Changing a minibinder against a putative pre-16S rRNA nuclease

Our target was a putative pre-16S rRNA nuclease from Pseudomonadota, with this sequence: MPDNDQATPRTLLAFDFGLRRVGVAVGFPQTGTATPLQTIAWQSYDELWSRIAPLIQEWRPQRLLVGMPNLHSGEKHDLEKPIRRFAAQLEKRFDIATEFVDESYSSRDAEARLREIRRSGRKKKIDKTEIDRLAAALLIEQWMESRPPVSG

We started from this 94-residue minibinder: MRRYIIEMILEDGGRTYPSVLVVDEDEDGNVKRVQAFAKGNLPSILQTEDFLTELARKILKLLKERKEEKVKATLRVNGREVTVTILQVERFRR

Here is the predicted structure of the unmutated complex.
Amino acid sequence: MPDNDQATPRTLLAFDFGLRRVGVAVGFPQTGTATPLQTIAWQSYDELWSRIAPLIQEWRPQRLLVGMPNLHSGEKHDLEKPIRRFAAQLEKRFDIATEFVDESYSSRDAEARLREIRRSGRKKKIDKTEIDRLAAALLIEQWMESRPPVSG
Amino acid sequence: MRRYIIEMILEDGGRTYPSVLVVDEDEDGNVKRVQAFAKGNLPSILQTEDFLTELARKILKLLKERKEEKVKATLRVNGREVTVTILQVERFRR
């Protein structure tokens, strides 16, 4: 029985990498859903991998996404080297195809979404961990928007 | 523990919600955890733990009774009639 997930992955995980925190989200392209999952606070790479492995086991994603600032512009960014290392380790450790999504393209949209959330949710302040995992979800939305719709 | 990831379209009151229901079921068939994700916002009544748990039970029963995963069914869940169109199901041990 053929599994038809070669053209479009059924489940994605996305990572908004930072040196102290990584935002994580899950996406399901067939329904167009992208949902923040959690933020991993970490101090060592061994700790980081130990926290990511259960997410891979839990969701069984077929594609991983990693945000990369200035991907298409080529401008230097302080996080470029750590992000490339993180993505290479993800692919090596978990054997799942890993892609970059250019955060520079979505920065204005991401900030607008976060300001909208703040405006509508006056009763609570958005902390940094909520921002991290929302940013990861926006990477998935951006990835889905950059793909042609799959027609049956 | 078994996890189901159910991609579906939930219809309530003439409105449709592309959704994902994630259900954790123990070895005795009891629903232990349910999460719902949707494109856009589900109405709050459809997000209560009681509603989602009963919805999950009825969907799992439907899936276990059918050989096909692509099914459309109208269900009564805690006195509310909803229609689900199941698009895809993944199941695995966690």

The site combined a hydrophobic patch on the target, around V26, F28 and W59, with a polar rim including R10, T11, Q30, T31, E58 and R60. The binder approached it with a sheet. Binder residues I5, V20, V22 and F37 covered the patch, R3 and R94 formed salt bridges with target E58, and E90 formed one with target R10. Every structure and every effect on binding described here was computed, and none was measured.

The first candidate combined R3E, L87I and R93A, and was predicted to be a far looser binder than the starting design. The model could not place it reliably on the target. Binder R3 had paired with target E58, so a glutamate there may have turned attraction into repulsion. L87 had only grazed the target, and R93 had bonded to target R60 through its backbone, but their share of the loss could not be separated out.

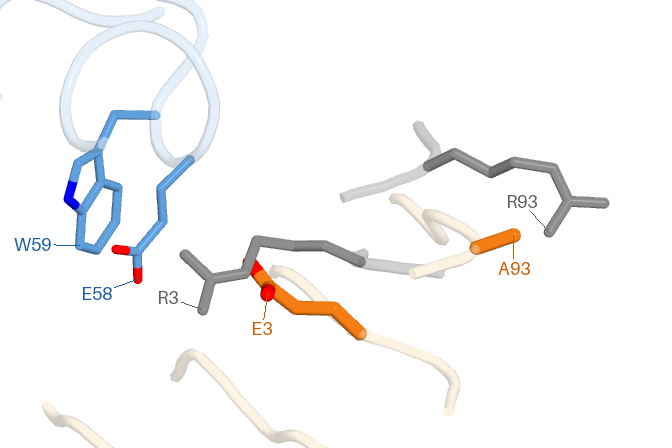
R3E and R93A near target E58 and W59, with old side chains in gray, new ones in orange and target residues in blue. The close-ups each come from a single predicted structure, whose polar contacts are dashed; the description keeps to bonds found in a majority of the models.

With V22L alone, the binder was expected to hold the target much less strongly. Valine, on the second strand, had rested against target W59, whereas the leucine variant found no dependable placement. Valine branches right beside the backbone, which suits a strand, while leucine branches one carbon farther out. Shape therefore probably mattered here as well as hydrophobicity.

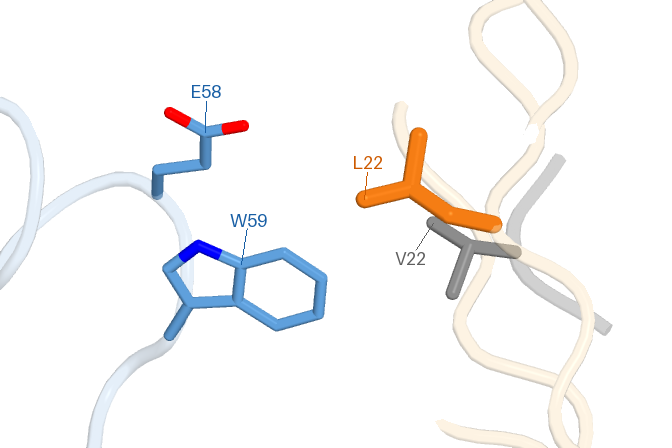
V22L beside target E58 and W59.

Against the target, the E7Q variant performed better in the prediction than the running best, still the starting design, and took its place. The first-strand glutamate had lain against target T31. Glutamine hydrogen-bonded to the backbone of target R10 and contacted F28, while binder E90 gained hydrogen bonds to target T11 and Q62. A neutral amide can donate hydrogen bonds as well as accept them, and is easier to bury than a charge, which plausibly explained the gain.

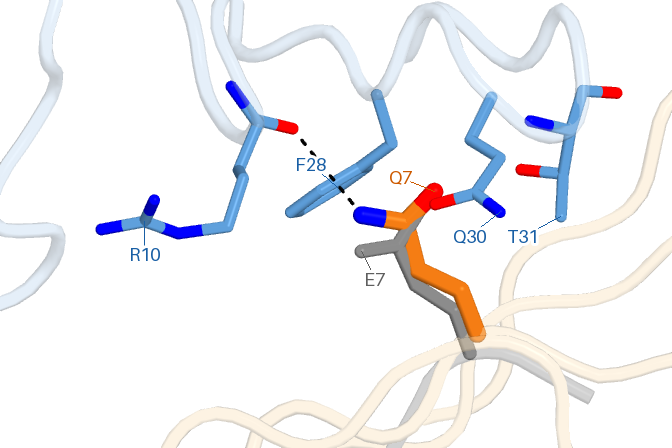
E7Q among target R10, F28, Q30 and T31.

Relative to the running best, F37M, N41K and Q88E together made the predicted interaction stronger, and all three were carried forward. On the third strand, methionine kept the phenylalanine's contacts with target F28, T35 and W59 and also reached V26, perhaps because a flexible chain followed the surface more closely. Binder E88 stayed against target R10, now with a complementary charge, and added contact with Q30. Loop position 41 had no lasting contact before or after. No single change could claim the credit.

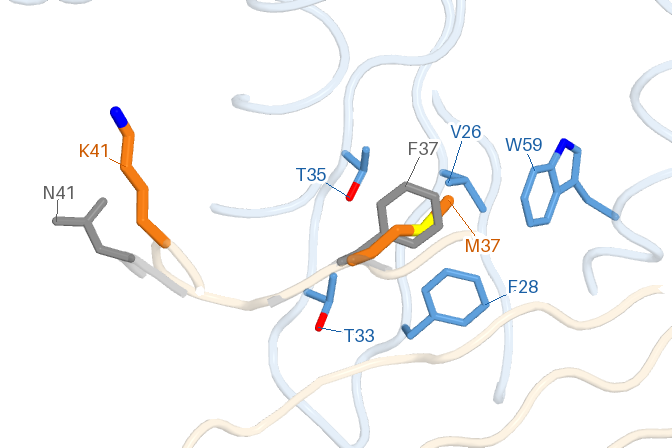
F37M and N41K, with target V26, F28, T33, T35 and W59.

Predicted binding after E88D was on par with that of the running best, so the glutamate stayed. The shorter aspartate formed a salt bridge with target R10 but no longer reached Q30. Meanwhile, its fifth-strand neighbor E90 lost its own bridge to R10 and its hydrogen bond to target T11. It looked as though one acid had simply taken over the arginine from the other.

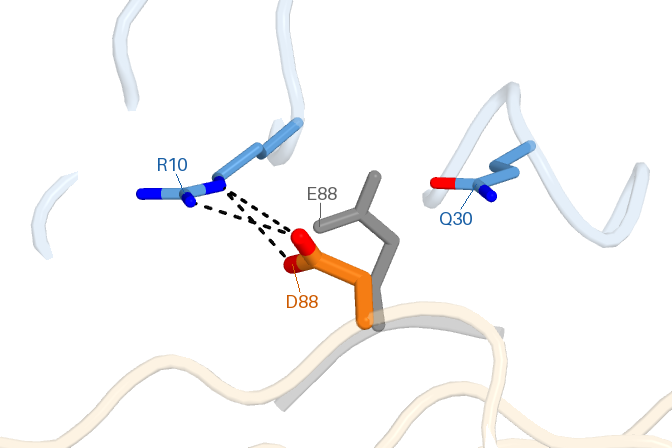
E88D beside target R10 and Q30.

For L87S, predicted affinity was compromised, and the change was dropped. The fifth-strand leucine had only brushed target Q30 and T31, and serine made no persistent contact. Yet binder Q7 also lost its bond to the backbone of target R10, and binder E88 lost touch with Q30. The leucine's bulk may have helped hold those residues in position.

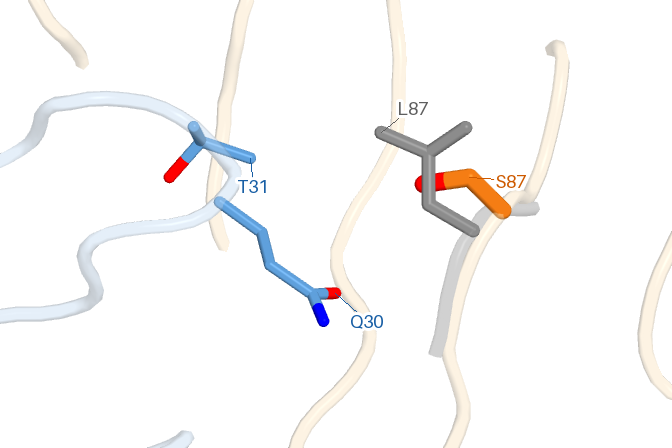
L87S near target Q30 and T31.

Applying Q7H, M37T and F92E yielded a far looser predicted binder, with no trustworthy arrangement on the target. Histidine replaced the glutamine bonded to the target's R10 backbone, and threonine was probably too short to span the patch as methionine had. Binder F92 had lain against target E58 and R60, so a glutamate there risked meeting another acid. Any of these could have contributed.

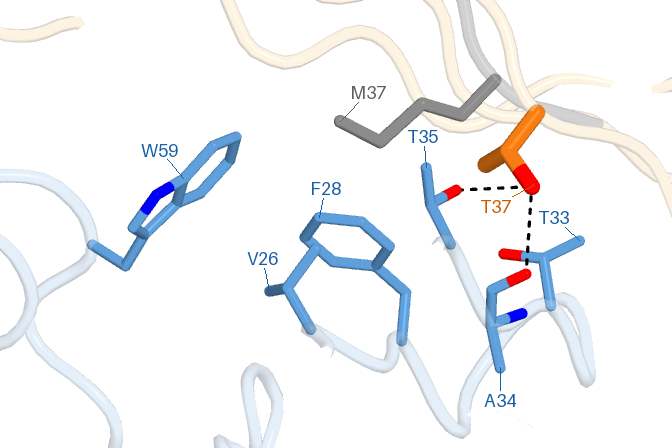
M37T facing target V26, F28, T33, A34, T35 and W59.

When the binder was edited by F92R alone, it was expected to bind less strongly. Near the end of the fifth strand, arginine gained a hydrogen bond to the backbone of target E58, but brought its positive charge close to target R60. Binder Q7 and E90 also lost interactions with target R10, as did binder E88 with Q30. The new bond apparently could not pay for the repulsion and the missing ring, so phenylalanine remained.

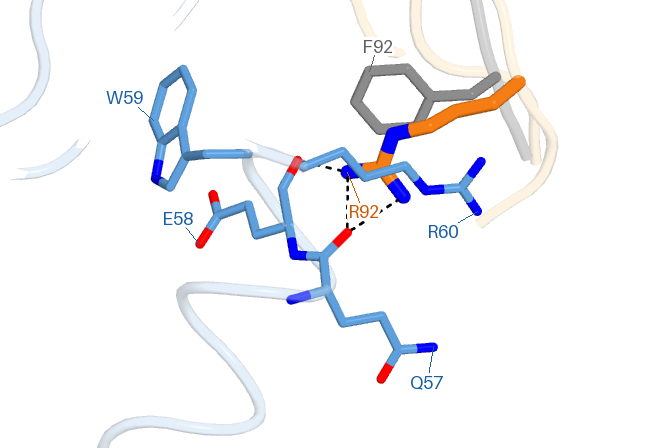
F92R among target Q57, E58, W59 and R60.

The variant carrying Q7L, M37H and E90D performed far worse than the running best in the prediction, and its position on the target was uncertain. Leucine could not make the side-chain hydrogen bond of Q7, and histidine put a polar ring against the hydrophobic patch. Aspartate shortened the side chain that had reached target R10, T11 and Q62. Each was a plausible cost, but none was tested alone.

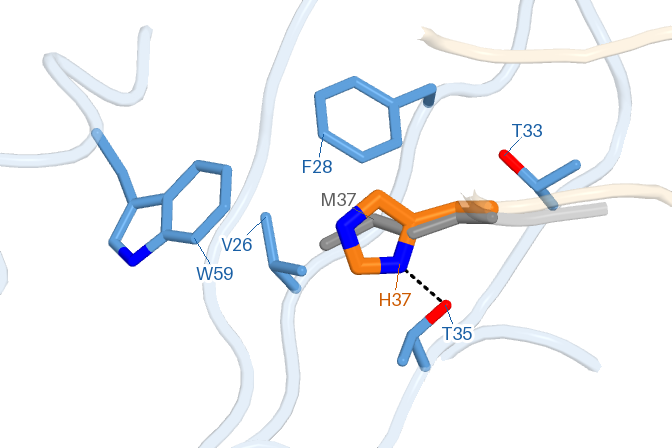
M37H facing target V26, F28, T33, T35 and W59.

Together, S19V, V22I and E90Q strengthened the modelled interaction, and this candidate became the running best. Position 19, on the second strand, skimmed target T31 both before and after. I22 kept the contact with target W59 and, unlike the earlier leucine, retained valine's branching beside the backbone. Q90 gave up the salt bridge to target R10 and the bond to Q62, kept the bond to T11, and gained one to the R60 backbone. Elsewhere, binder Q7 added bonds to the backbone of target Q30 and T31, while binder R3 lay less closely against E58. The richer bonding to the target's backbone may have helped, though the gain belonged to the set as a whole.

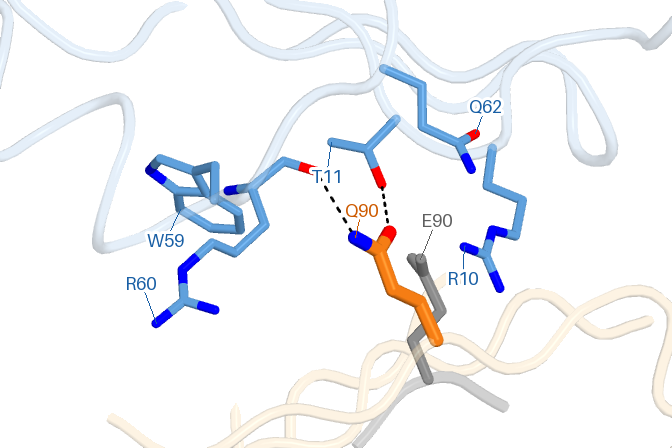
E90Q among target R10, T11, W59, R60 and Q62.

After A38P, Q90I and F92Y, computed binding was much worse than that of the running best, and no convincing complex emerged. Binder A38 had hardly met target T33, but proline lacks a backbone amide hydrogen and could have disrupted the third strand. Isoleucine removed the amide that bonded to target T11 and R60. Tyrosine added a hydroxyl to the ring beside target E58, W59 and R60, with an effect we could not isolate.

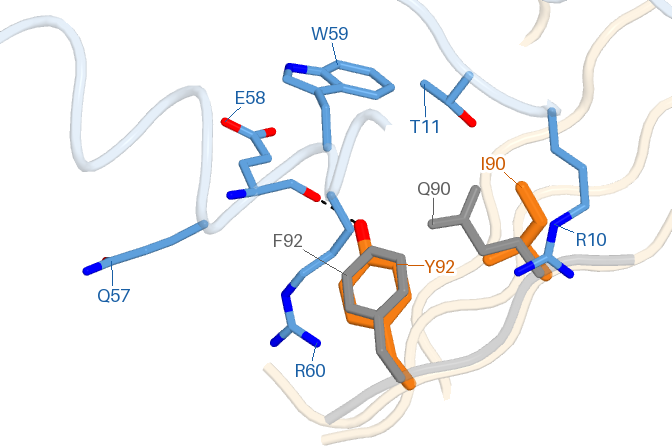
F92Y and Q90I, with target R10, T11, Q57, E58, W59 and R60.

With F92V, predicted affinity was severely compromised. Phenylalanine had spanned target E58, W59 and R60, but valine reached only R60. Binder R3 regained close contact with E58, yet binder Q7 lost its bonds to the backbone of target Q30 and T31. Taken with F92R, this suggested that the broad, uncharged ring helped seat the whole sheet.

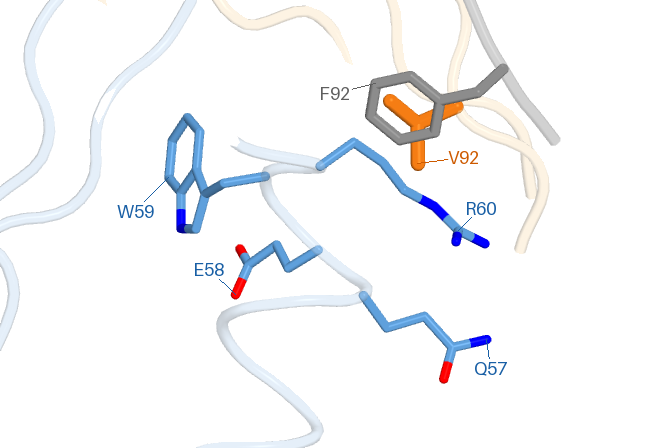
F92V beside target Q57, E58, W59 and R60.

Introducing M37P, Q90K and R93M gave a much looser predicted binder, which the model could not dock with any certainty. Proline removed methionine's reach across the patch and may have distorted its strand. Lysine replaced the hydrogen-bonding Q90 with a positive charge near target R10 and R60. Binder R93 had bonded through its backbone, which methionine could in principle also do, so that change was harder to interpret.

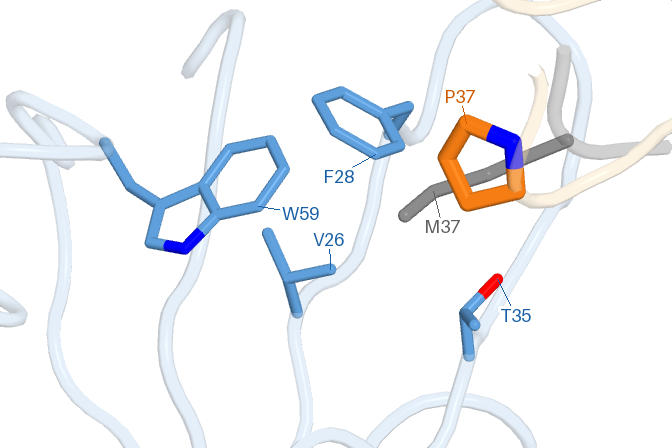
M37P, with the variant laid onto the earlier design's pose, near target V26, F28, T35 and W59.

Edited by I5V, E88K and R94F, the binder was expected to bind far less strongly, and again had no reliable placement. Valine trimmed a first-strand side chain that had touched target F28 and W59. Binder E88 by now had a salt bridge with target R10, so lysine probably introduced repulsion. The terminal R94 had been only marginally in contact with target E58. The charge reversal was a natural suspect, but remained unproven.

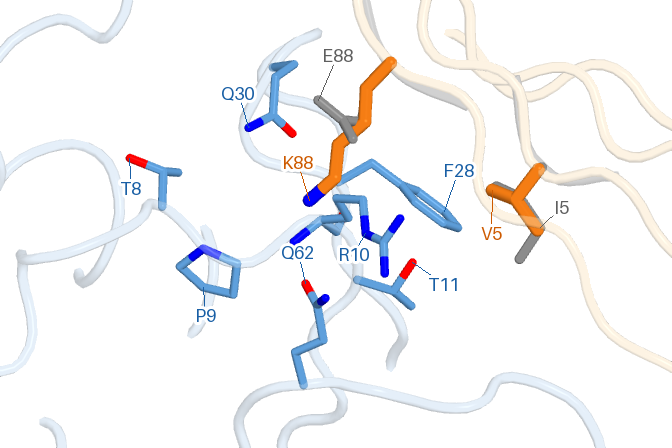
E88K and I5V, with the variant laid onto the earlier design's pose, near target T8, P9, R10, T11, F28, Q30 and Q62.

The E69D variant was predicted to perform about as well as the running best, and was not kept. Neither acid at this loop position made sustained contact with the target. Binder V89 did lose a backbone hydrogen bond to target R10, an effect the local contacts did not explain.

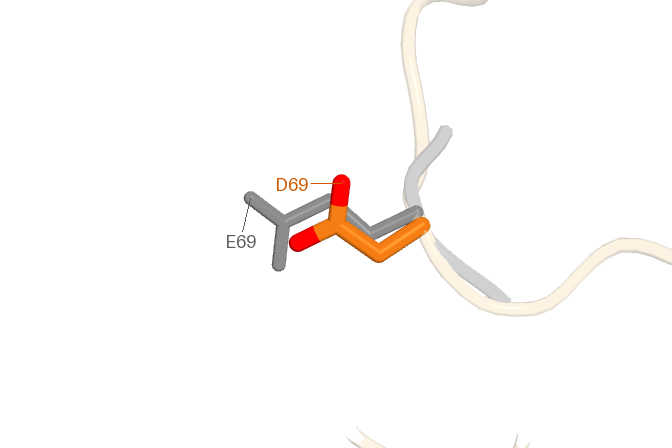
E69D, with no target residue close enough to be drawn.

Relative to the running best, I5Y, V19H and R93S made the modelled interaction far weaker, leaving the binder's position unresolved. Tyrosine may have crowded the space against target F28 and W59 that isoleucine had filled. Binder V19 had been at the fringe of target T31, and R93 had supplied a backbone bond to target R60. Their individual effects were again unknown.

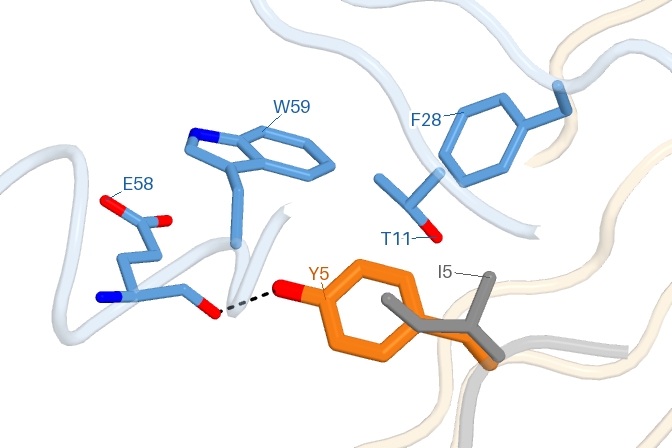
I5Y near target T11, F28, E58 and W59.

Computed binding after P18A matched that of the running best, and proline was retained. Both residues, on the second strand, rested against target T31. A small nonpolar side chain seemed sufficient there, with no need for the ring.

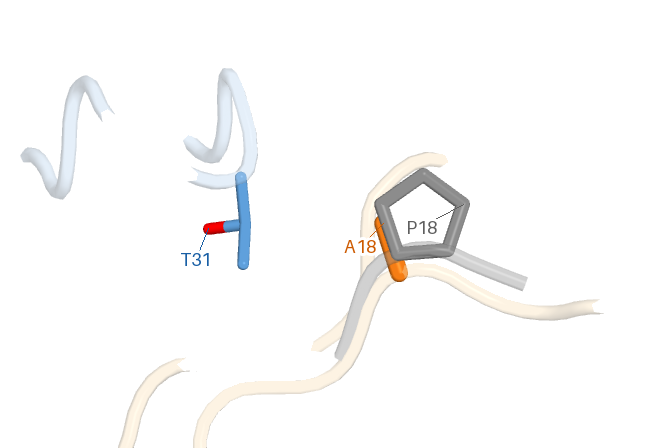
P18A beside target T31.

The best design overall therefore carried E7Q, S19V, V22I, F37M, N41K, Q88E and E90Q. It had a confidently modelled interface and was predicted to bind far better than the start. Its sequence was: MRRYIIQMILEDGGRTYPVVLIVDEDEDGNVKRVQAMAKGKLPSILQTEDFLTELARKILKLLKERKEEKVKATLRVNGREVTVTILEVQRFRR

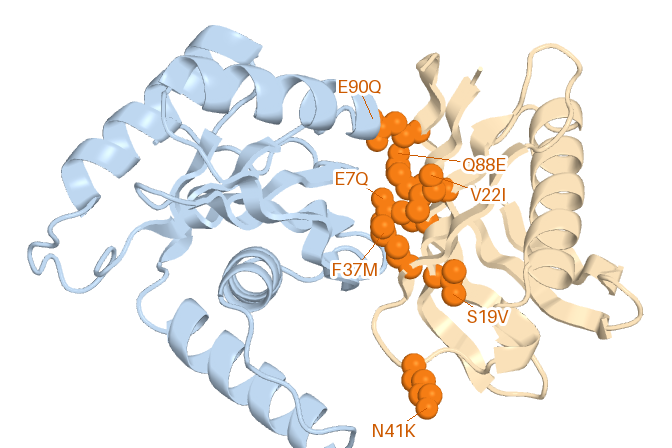
The whole final complex, with the target in pale blue, the binder in pale orange and the side chains that differ from the start as orange spheres.

So what did this target want? Over its V26, F28 and W59 patch, the predictions favored well-fitted hydrophobic side chains: binder I5, V20 and M37, with valine or isoleucine at 22. They favored phenylalanine at 92 against target E58, W59 and R60, and leucine at 87 beside Q30. Along the rim, they favored glutamine at 7 for bonding to the target's backbone. The best design also had glutamine at 90, an acid at 88 facing target R10, and arginine at 3 facing target E58, although the support for these, as for I5 and M37, came mainly from combined changes, and for V20 from its contacts alone.

The clearest things to avoid, on these predictions, were leucine at 22, serine at 87, and valine or arginine at 92. Reversing the charge at 3 or 88 and putting proline at 37 or 38 also looked unfavorable, though each was only ever tried alongside other changes.